Side-chain swaps in a nanobody against polyhydroxyalkanoic acid synthase

The target, Sorangium polyhydroxyalkanoic acid synthase (possibly just one domain of it): MNHTVHHDLNDEEAKSAVLRAMAKYCDRYAEYAPSIFWSDERRADLALSFKGFTLSGRLELRPRAVDFAIDMPLPLRMFNRMAIAAIDAEVRRCIDDAHRDRARRRAPSAVAQEAL

The starting nanobody: QVQLVESGGGLVQAGGSLRLSCAASGRTSSIKASGWFRQAPGKEREFVAAILVSTGNTYYADSVKGRFTISRDNAKNTVYLQMNSLKPEDTAVYYCAAITSQIAPIGNSGDYNYWGQGTQVTVSS

The predicted pose of the binder on its target:
Amino acid sequence: MNHTVHHDLNDEEAKSAVLRAMAKYCDRYAEYAPSIFWSDERRADLALSFKGFTLSGRLELRPRAVDFAIDMPLPLRMFNRMAIAAIDAEVRRCIDDAHRDRARRRAPSAVAQEAL
Amino acid sequence: QVQLVESGGGLVQAGGSLRLSCAASGRTSSIKASGWFRQAPGKEREFVAAILVSTGNTYYADSVKGRFTISRDNAKNTVYLQMNSLKPEDTAVYYCAAITSQIAPIGNSGDYNYWGQGTQVTVSS
Repeated sequence: MNHTVHHDLNDEEAKSAVLRAMAKYCDRYAEYAPSIFWSDERRADLALSFKGFTLSGRLELRPRAVDFAIDMPLPLRMFNRMAIAAIDAEVRRCIDDAHRDRARRRAPSAVAQEAL
Repeated sequence: QVQLVESGGGLVQAGGSLRLSCAASGRTSSIKASGWFRQAPGKEREFVAAILVSTGNTYYADSVKGRFTISRDNAKNTVYLQMNSLKPEDTAVYYCAAITSQIAPIGNSGDYNYWGQGTQVTVSS
């Protein structure tokens, strides 16, 4: 099951936003033993345990996009649409947070490069 | 606390095969991923292979893809590295390592929490 979320962030901003979201998600859902392993700078494997099942997925960072693929175990496949909707909502939240962070940087305060 | 012990190293001719084992003991339920690294004399330690405990997904360095296979026996808390079509450039000390963190880069040695003592693999031409 595949899903793509589009954004207007550069690669560094998108990576940073996803890493922050991942950390928050692992803290919030710690009882499900979440794990996230980056196989390179753009790709990660995701897993968590739910009621004896291992839910797994893959994430890929592309220019202006974040791709997700989730592998629902057969008994849980009836929840595929709900799982995609939840993932989409969470990713859009982290993108919105990153856009707000960029707006703060784009409205630069006077940089104190001149100490005199 | 986790302890890792490698075995199965030795001398083998080029083109040969060897199987390394890594037995884990202690708080083995904390292990989230297991990996193999190697270090040749005068070189930096390099990633070889990894396996995720929860999914069974495997990862390989490009230099070993198609020749090496990592696997795990959950009942024995043992990870294996099957090395086929060995080359002299595979000569190194091979280290077993484990990650207990929930978020980590799989290929970076600095993110592995526990390490074995290493086992020597020597491939003669």

Residues are numbered sequentially along each chain, without an antibody numbering scheme. All structures and binding outcomes here were computed, and none was measured.

The site centered on a target strand running from Ser35 to Asp40. The nanobody's CDR3 lay alongside it, making backbone hydrogen bonds to Ile36 and Trp38, while its Ile103 reached the target's helical Met22 and Cys26. Side chains from every CDR gathered around the target's Phe37, and CDR2 extended to Asp45 on another strand. Each variant was built from the current lead, initially the starting nanobody, and compared with it.

1. Gln102 to Arg changed a CDR3 residue that hydrogen-bonded to the backbone of the target's Pro34 and paired its own backbone with Ile36. Predicted affinity was essentially unchanged, and the lead stayed. Arg kept the Ile36 pairing, gave up Pro34, lay against Cys26, hydrogen-bonded to that residue's backbone and formed a salt bridge with Asp27. Exposed salt bridges often gain little over contact with water, which may explain the tie.

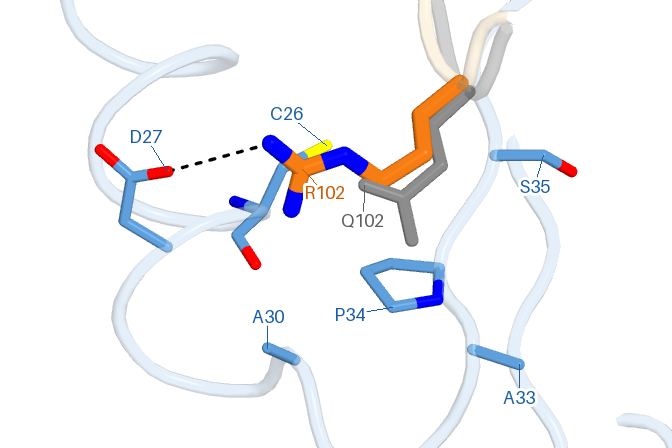
Gln102 to Arg near the target's Cys26, Asp27 and Pro34, with the old side chain gray, the new one orange and target residues blue. The close-ups each come from a single predicted structure, whose polar contacts are dashed; a bond that most other predictions lack is treated as absent in the text.

2. Tyr59 to Lys replaced a CDR2 ring that rested on the target's Ser39 and Asp45 and hydrogen-bonded to the latter. The variant came out far behind in the prediction. It could not be placed reliably on the target, so its contacts were unknown. A positive charge near Asp45 was apparently no substitute for the tyrosine.

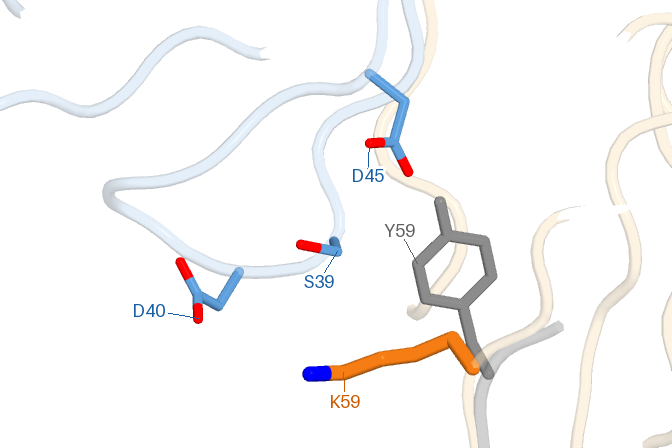
Tyr59 to Lys beside the target's Ser39, Asp40 and Asp45.

3. Tyr59 to Leu put a purely hydrophobic side chain at the same Ser39 and Asp45 contact. The calculation strongly disfavored it. No dependable binding arrangement emerged, perhaps because leucine lacks both the flat ring and the hydroxyl.

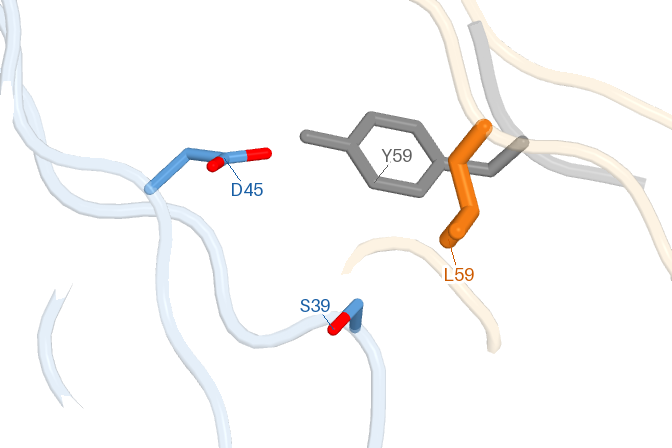
Tyr59 to Leu beside the target's Ser39 and Asp45.

4. Ala33 to Arg and Tyr59 to Gly were made together. In CDR1, Ala33 had sat against the target's Phe37, while Tyr59 had covered Ser39 and Asp45. By the model, this variant was much less likely to bind, and its position was uncertain. Crowding at Phe37, loss of the tyrosine, or both could have been responsible.

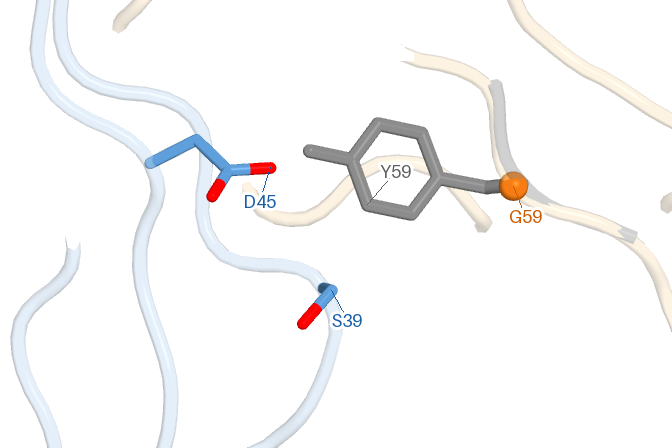
Tyr59 to Gly near the target's Ser39 and Asp45, with the variant laid onto the earlier design's pose.

5. Tyr59 to Arg offered the target's Ser39 and Asp45 a flat, positively charged group in place of the ring. Predicted affinity fell sharply, with no trustworthy model of the complex. Arginine can pair well with aspartate, but its flexible chain probably could not reproduce the tyrosine's fit.

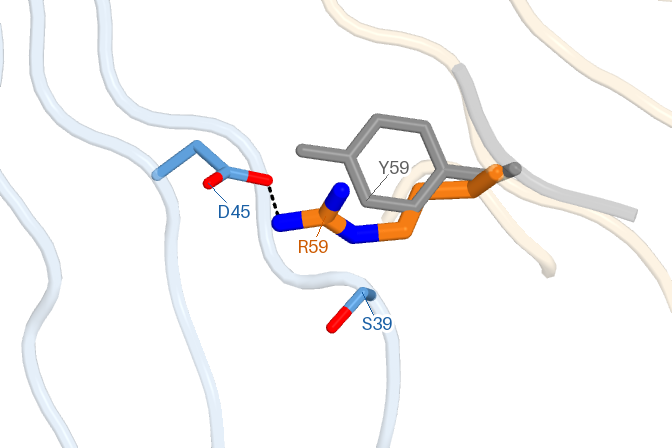
Tyr59 to Arg beside the target's Ser39 and Asp45.

6. Tyr59 to Ser kept a hydroxyl but removed the ring that had touched the target's Ser39 and Asp45. The swap was expected to reduce affinity, though less severely than the earlier ones here. Its placement was again unreliable. Serine was probably too short to reach Asp45, and the results together suggested a need for both ring and hydroxyl.

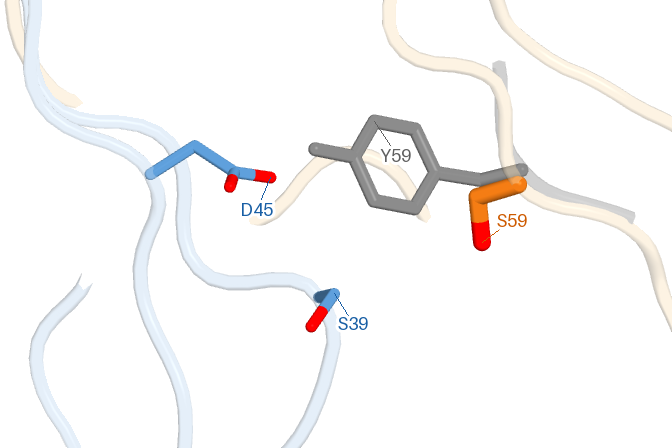
Tyr59 to Ser beside the target's Ser39 and Asp45.

7. Leu52 to Phe in CDR2 came with Ala104 to Asp in CDR3. Both old residues touched the target's Phe37, and Ala104 also made backbone hydrogen bonds with Ile36 and Trp38. The pair was heavily disfavored by the calculation and gave no credible complex. Extra bulk or a buried charge beside Phe37 might each have done harm, but their effects could not be separated.

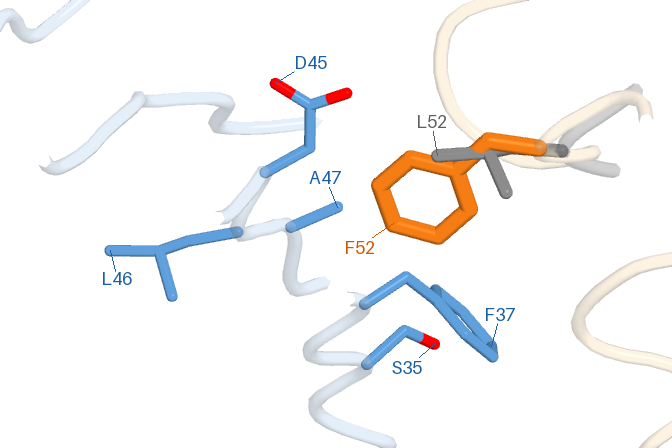
Leu52 to Phe among the target's Phe37, Asp45 and Ala47.

8. Thr55 to Met and Ser101 to Tyr enlarged two peripheral residues. The nanobody's Thr55 had only grazed the target's Ala47, Thr54 and Ser56, and Ser101 had brushed Phe37. The variant finished well behind in the prediction, without a settled binding position. The old contacts did not explain so large a loss, though a light contact need not mean spare room.

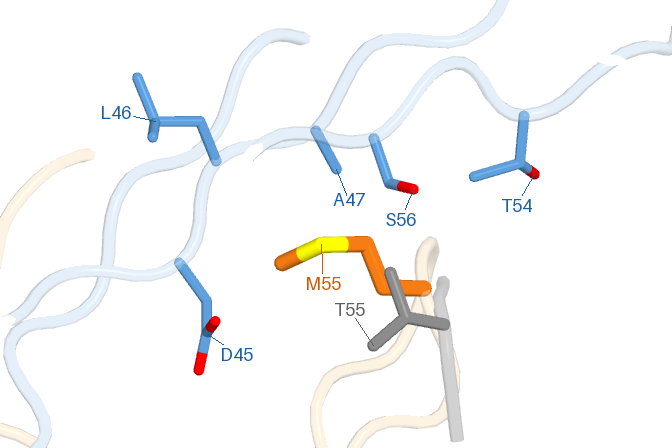
Thr55 to Met near the target's Ala47, Thr54 and Ser56.

9. Ala104 to Val added a branch to the residue that touched the target's Phe37 and paired with the backbone of Ile36 and Trp38. Predicted affinity dropped steeply, and the model could not position the nanobody with confidence. Valine usually suits strands, so the likelier problem was too little space where the backbones met.

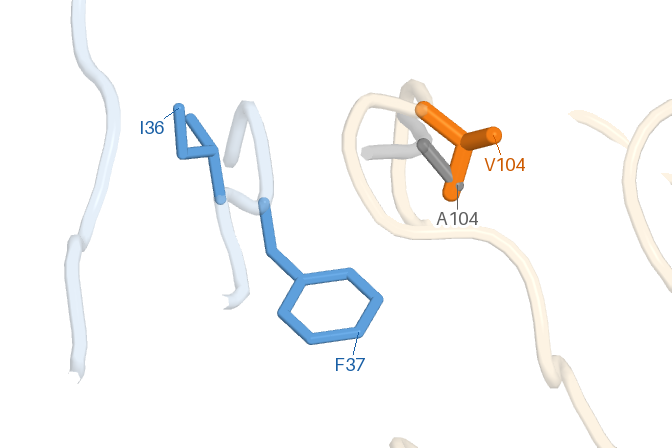
Ala104 to Val beside the target's Ile36 and Phe37.

10. Pro105 to Tyr changed a CDR3 residue that had only faint contact with the target's Trp38. This variant came out ahead in the prediction and became the current lead. Tyr105 settled against Trp38 and hydrogen-bonded to the target's Lys15. Covering the tryptophan probably helped, and removing proline may also have eased the backbone's shape.

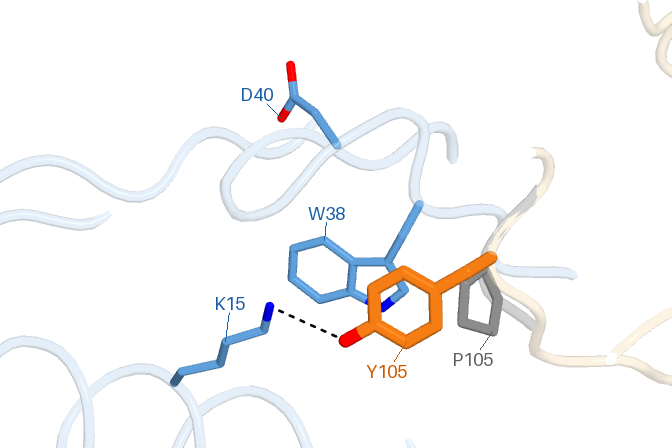
Pro105 to Tyr near the target's Lys15, Trp38 and Asp40.

11. Tyr105 to Thr removed the ring that lay on the target's Trp38 and bonded to Lys15. The calculation rated the two about equal, so Tyr105 stayed. Threonine still pressed against Trp38 but lost the hydrogen bond. This suggested that the earlier gain owed more to Trp38 contact, or to losing proline, than to Lys15.

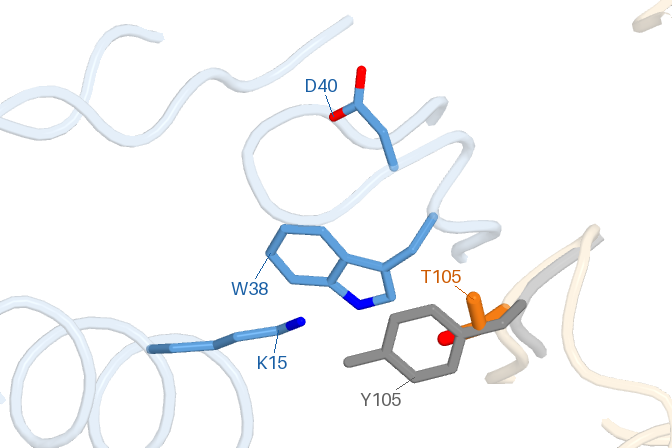
Tyr105 to Thr near the target's Lys15, Trp38 and Asp40.

12. Gln102 to Tyr altered a residue whose contact in the current lead was its backbone pairing with the target's Ile36. By the model, the variant was less likely to bind. Tyrosine preserved the pairing and added contact with Pro34, so the contacts did not account for the decline. A rigid ring may fit here less easily than flexible Gln or Arg.

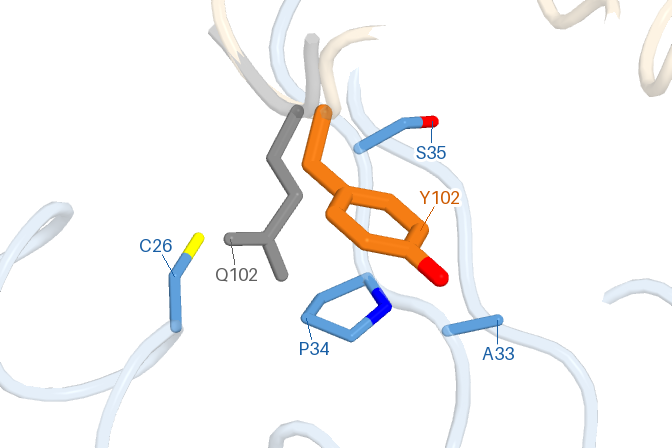
Gln102 to Tyr near the target's Cys26, Ala33 and Pro34.

13. Ser54 to Asn lengthened a CDR2 residue that skimmed the target's Ser35, Ala47 and Thr54. Predicted affinity held level, and Ser54 was retained. Asparagine touched the same residues just as lightly, so one small polar group apparently served like another.

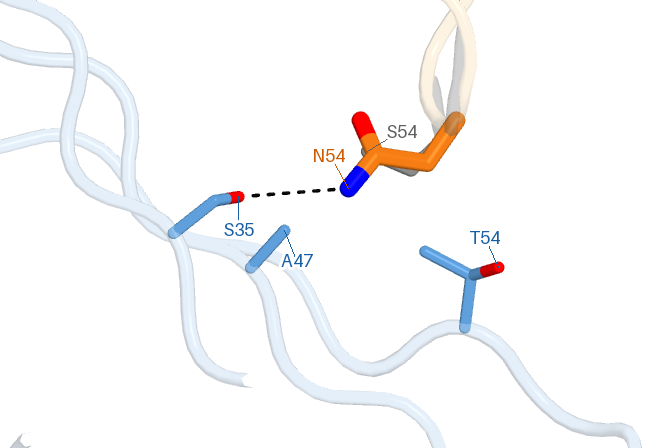
Ser54 to Asn near the target's Ser35, Ala47 and Thr54.

14. Leu52 to Val was combined with Ser101 to Arg. In the current lead, Leu52 touched the target's Phe37 and Asp45, and Ser101 lay at the fringe of Phe37. The pair tied with the lead in the prediction and was not kept. Valine held on to Phe37 but left Asp45, while arginine added nothing new. Both swaps seemed tolerated, although opposing effects could have canceled.

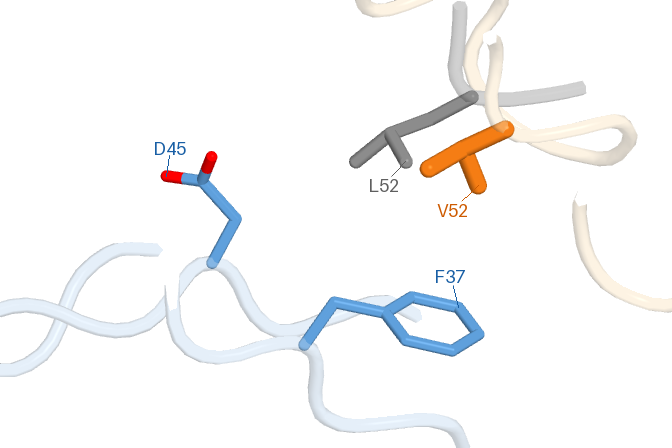
Leu52 to Val beside the target's Phe37 and Asp45.

15. Gln102 to Arg was tried again, now alongside Tyr105, at the residue paired with the target's Ile36. The calculation had no clear preference, and Gln102 remained. Arginine kept only the backbone pairing this time, suggesting that its earlier salt bridge to Asp27 was not a firm feature.

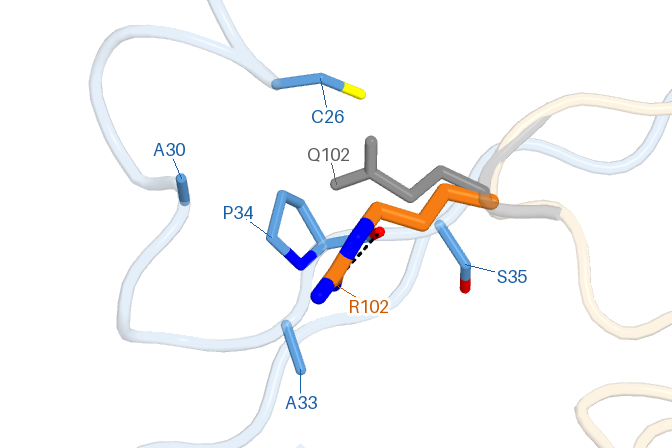
Gln102 to Arg near the target's Cys26, Ala30 and Pro34.

16. Leu52 to Ala trimmed the side chain touching the target's Phe37 and Asp45 to a methyl group. The swap was expected to enhance affinity, and the variant became the current lead. Alanine still met Phe37 but no longer reached Asp45. Valine had also left Asp45 without a gain, so that alone seemed insufficient. The smaller side chain may have let the surfaces settle together more comfortably.

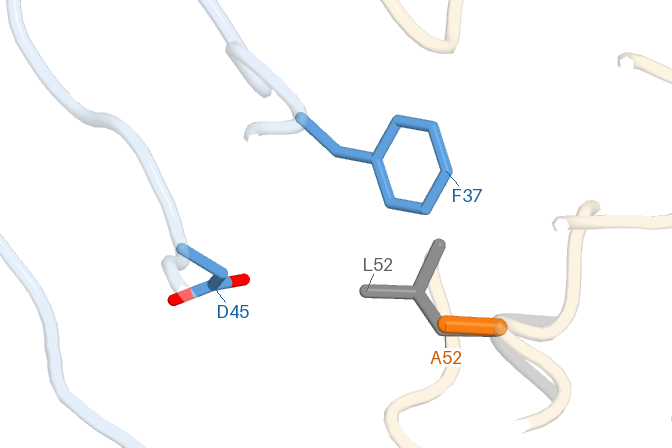
Leu52 to Ala beside the target's Phe37 and Asp45.

17. Ser54 to Leu was paired with Ala104 to Ser. Ser54 had lightly touched the target's Ser35, Ala47 and Thr54, while Ala104 met Phe37 and paired with Ile36 and Trp38. Predicted affinity rose, and both swaps entered the lead. Leu54 spread across the target's Ala47, Leu48 and Ser49, and its backbone hydrogen-bonded to the target's Thr54. Ser104 kept alanine's contacts. The leucine's added packing was a plausible explanation, but neither swap was tested alone.

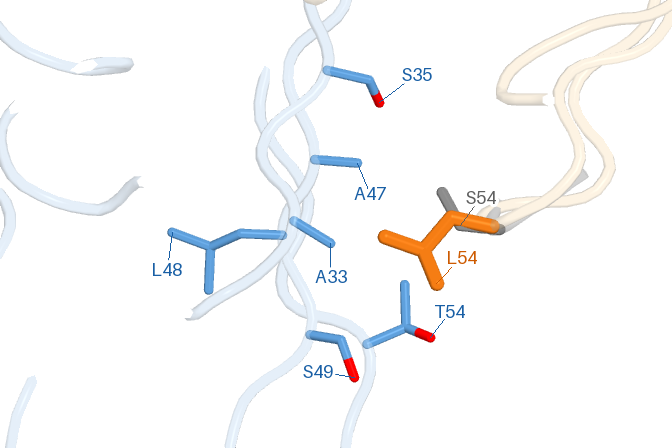
Ser54 to Leu near the target's Ala47, Leu48, Ser49 and Thr54.

18. Gln102 to Arg came with Ser104 to Gly. Gln102 now touched the target's Cys26 and paired with Ile36, while Ser104 touched Phe37 and paired with Ile36 and Trp38. The calculation disfavored the variant, leaving the lead unchanged. The backbone pairing survived, arginine again bonded to Asp27 and the backbone of Cys26, and the nanobody's Lys32 gained contact with Phe37. Glycine, however, lost its own Phe37 contact. Since Arg102 had been neutral in earlier leads, that loss or glycine's flexibility was the likelier cause.

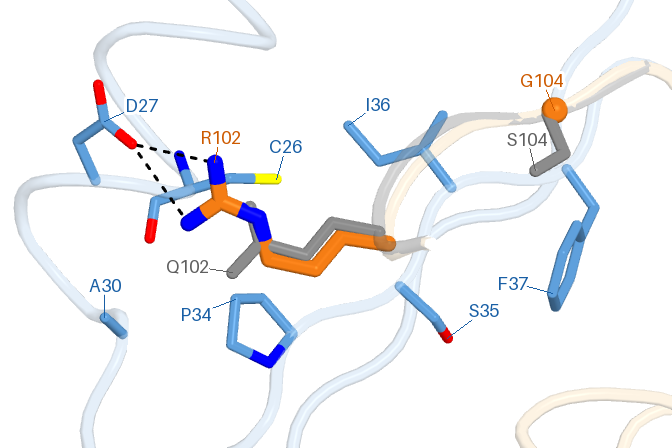
Gln102 to Arg and Ser104 to Gly near the target's Cys26, Asp27, Ile36 and Phe37.

The best design came from variant 17 and carried Leu52 to Ala, Ser54 to Leu, Ala104 to Ser and Pro105 to Tyr. It came out far ahead of the start in the prediction, with a confidently modelled interface.

Its sequence: QVQLVESGGGLVQAGGSLRLSCAASGRTSSIKASGWFRQAPGKEREFVAAIAVLTGNTYYADSVKGRFTISRDNAKNTVYLQMNSLKPEDTAVYYCAAITSQISYIGNSGDYNYWGQGTQVTVSS

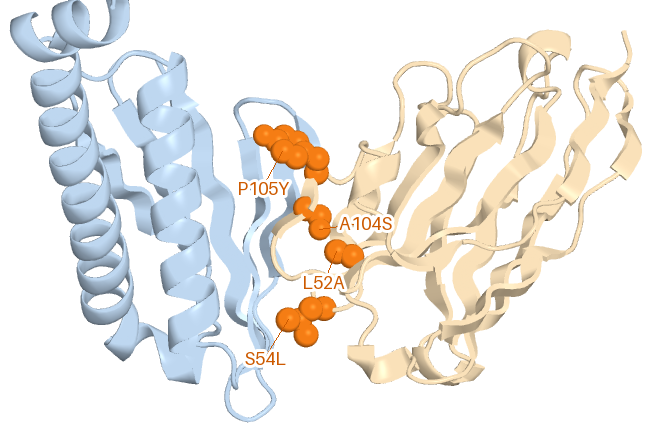
The whole final complex, with the target pale blue, the nanobody pale orange and the side chains that differ from the start as orange spheres.

For this target, the predictions favor a CDR3 whose backbone pairs with the target's Ile36 and Trp38 through positions 102, 104 and 106, with Ile103 against the helix. They favor a close fit around the target's Phe37, with alanine at nanobody positions 33 and 52, Ala or Ser at 104, and isoleucine at 99 and 106, although the isoleucines were never varied. Position 59 appears to need tyrosine for the target's Ser39 and Asp45. At 105, Tyr or Thr against Trp38 is preferred to proline, and at 54 a leucine reaching the target's Ala47 to Ser49 is promising, though tested only with Ser104. Position 102 accepts flexible, polar Gln or Arg, with no evident reward for a salt bridge. The predictions argue against replacing Tyr59, a ring at 102 and valine at 104. Less certainly, because these swaps came in pairs, they discourage Gly or Asp at 104, large residues at 33 or 52, and Met55 together with Tyr101.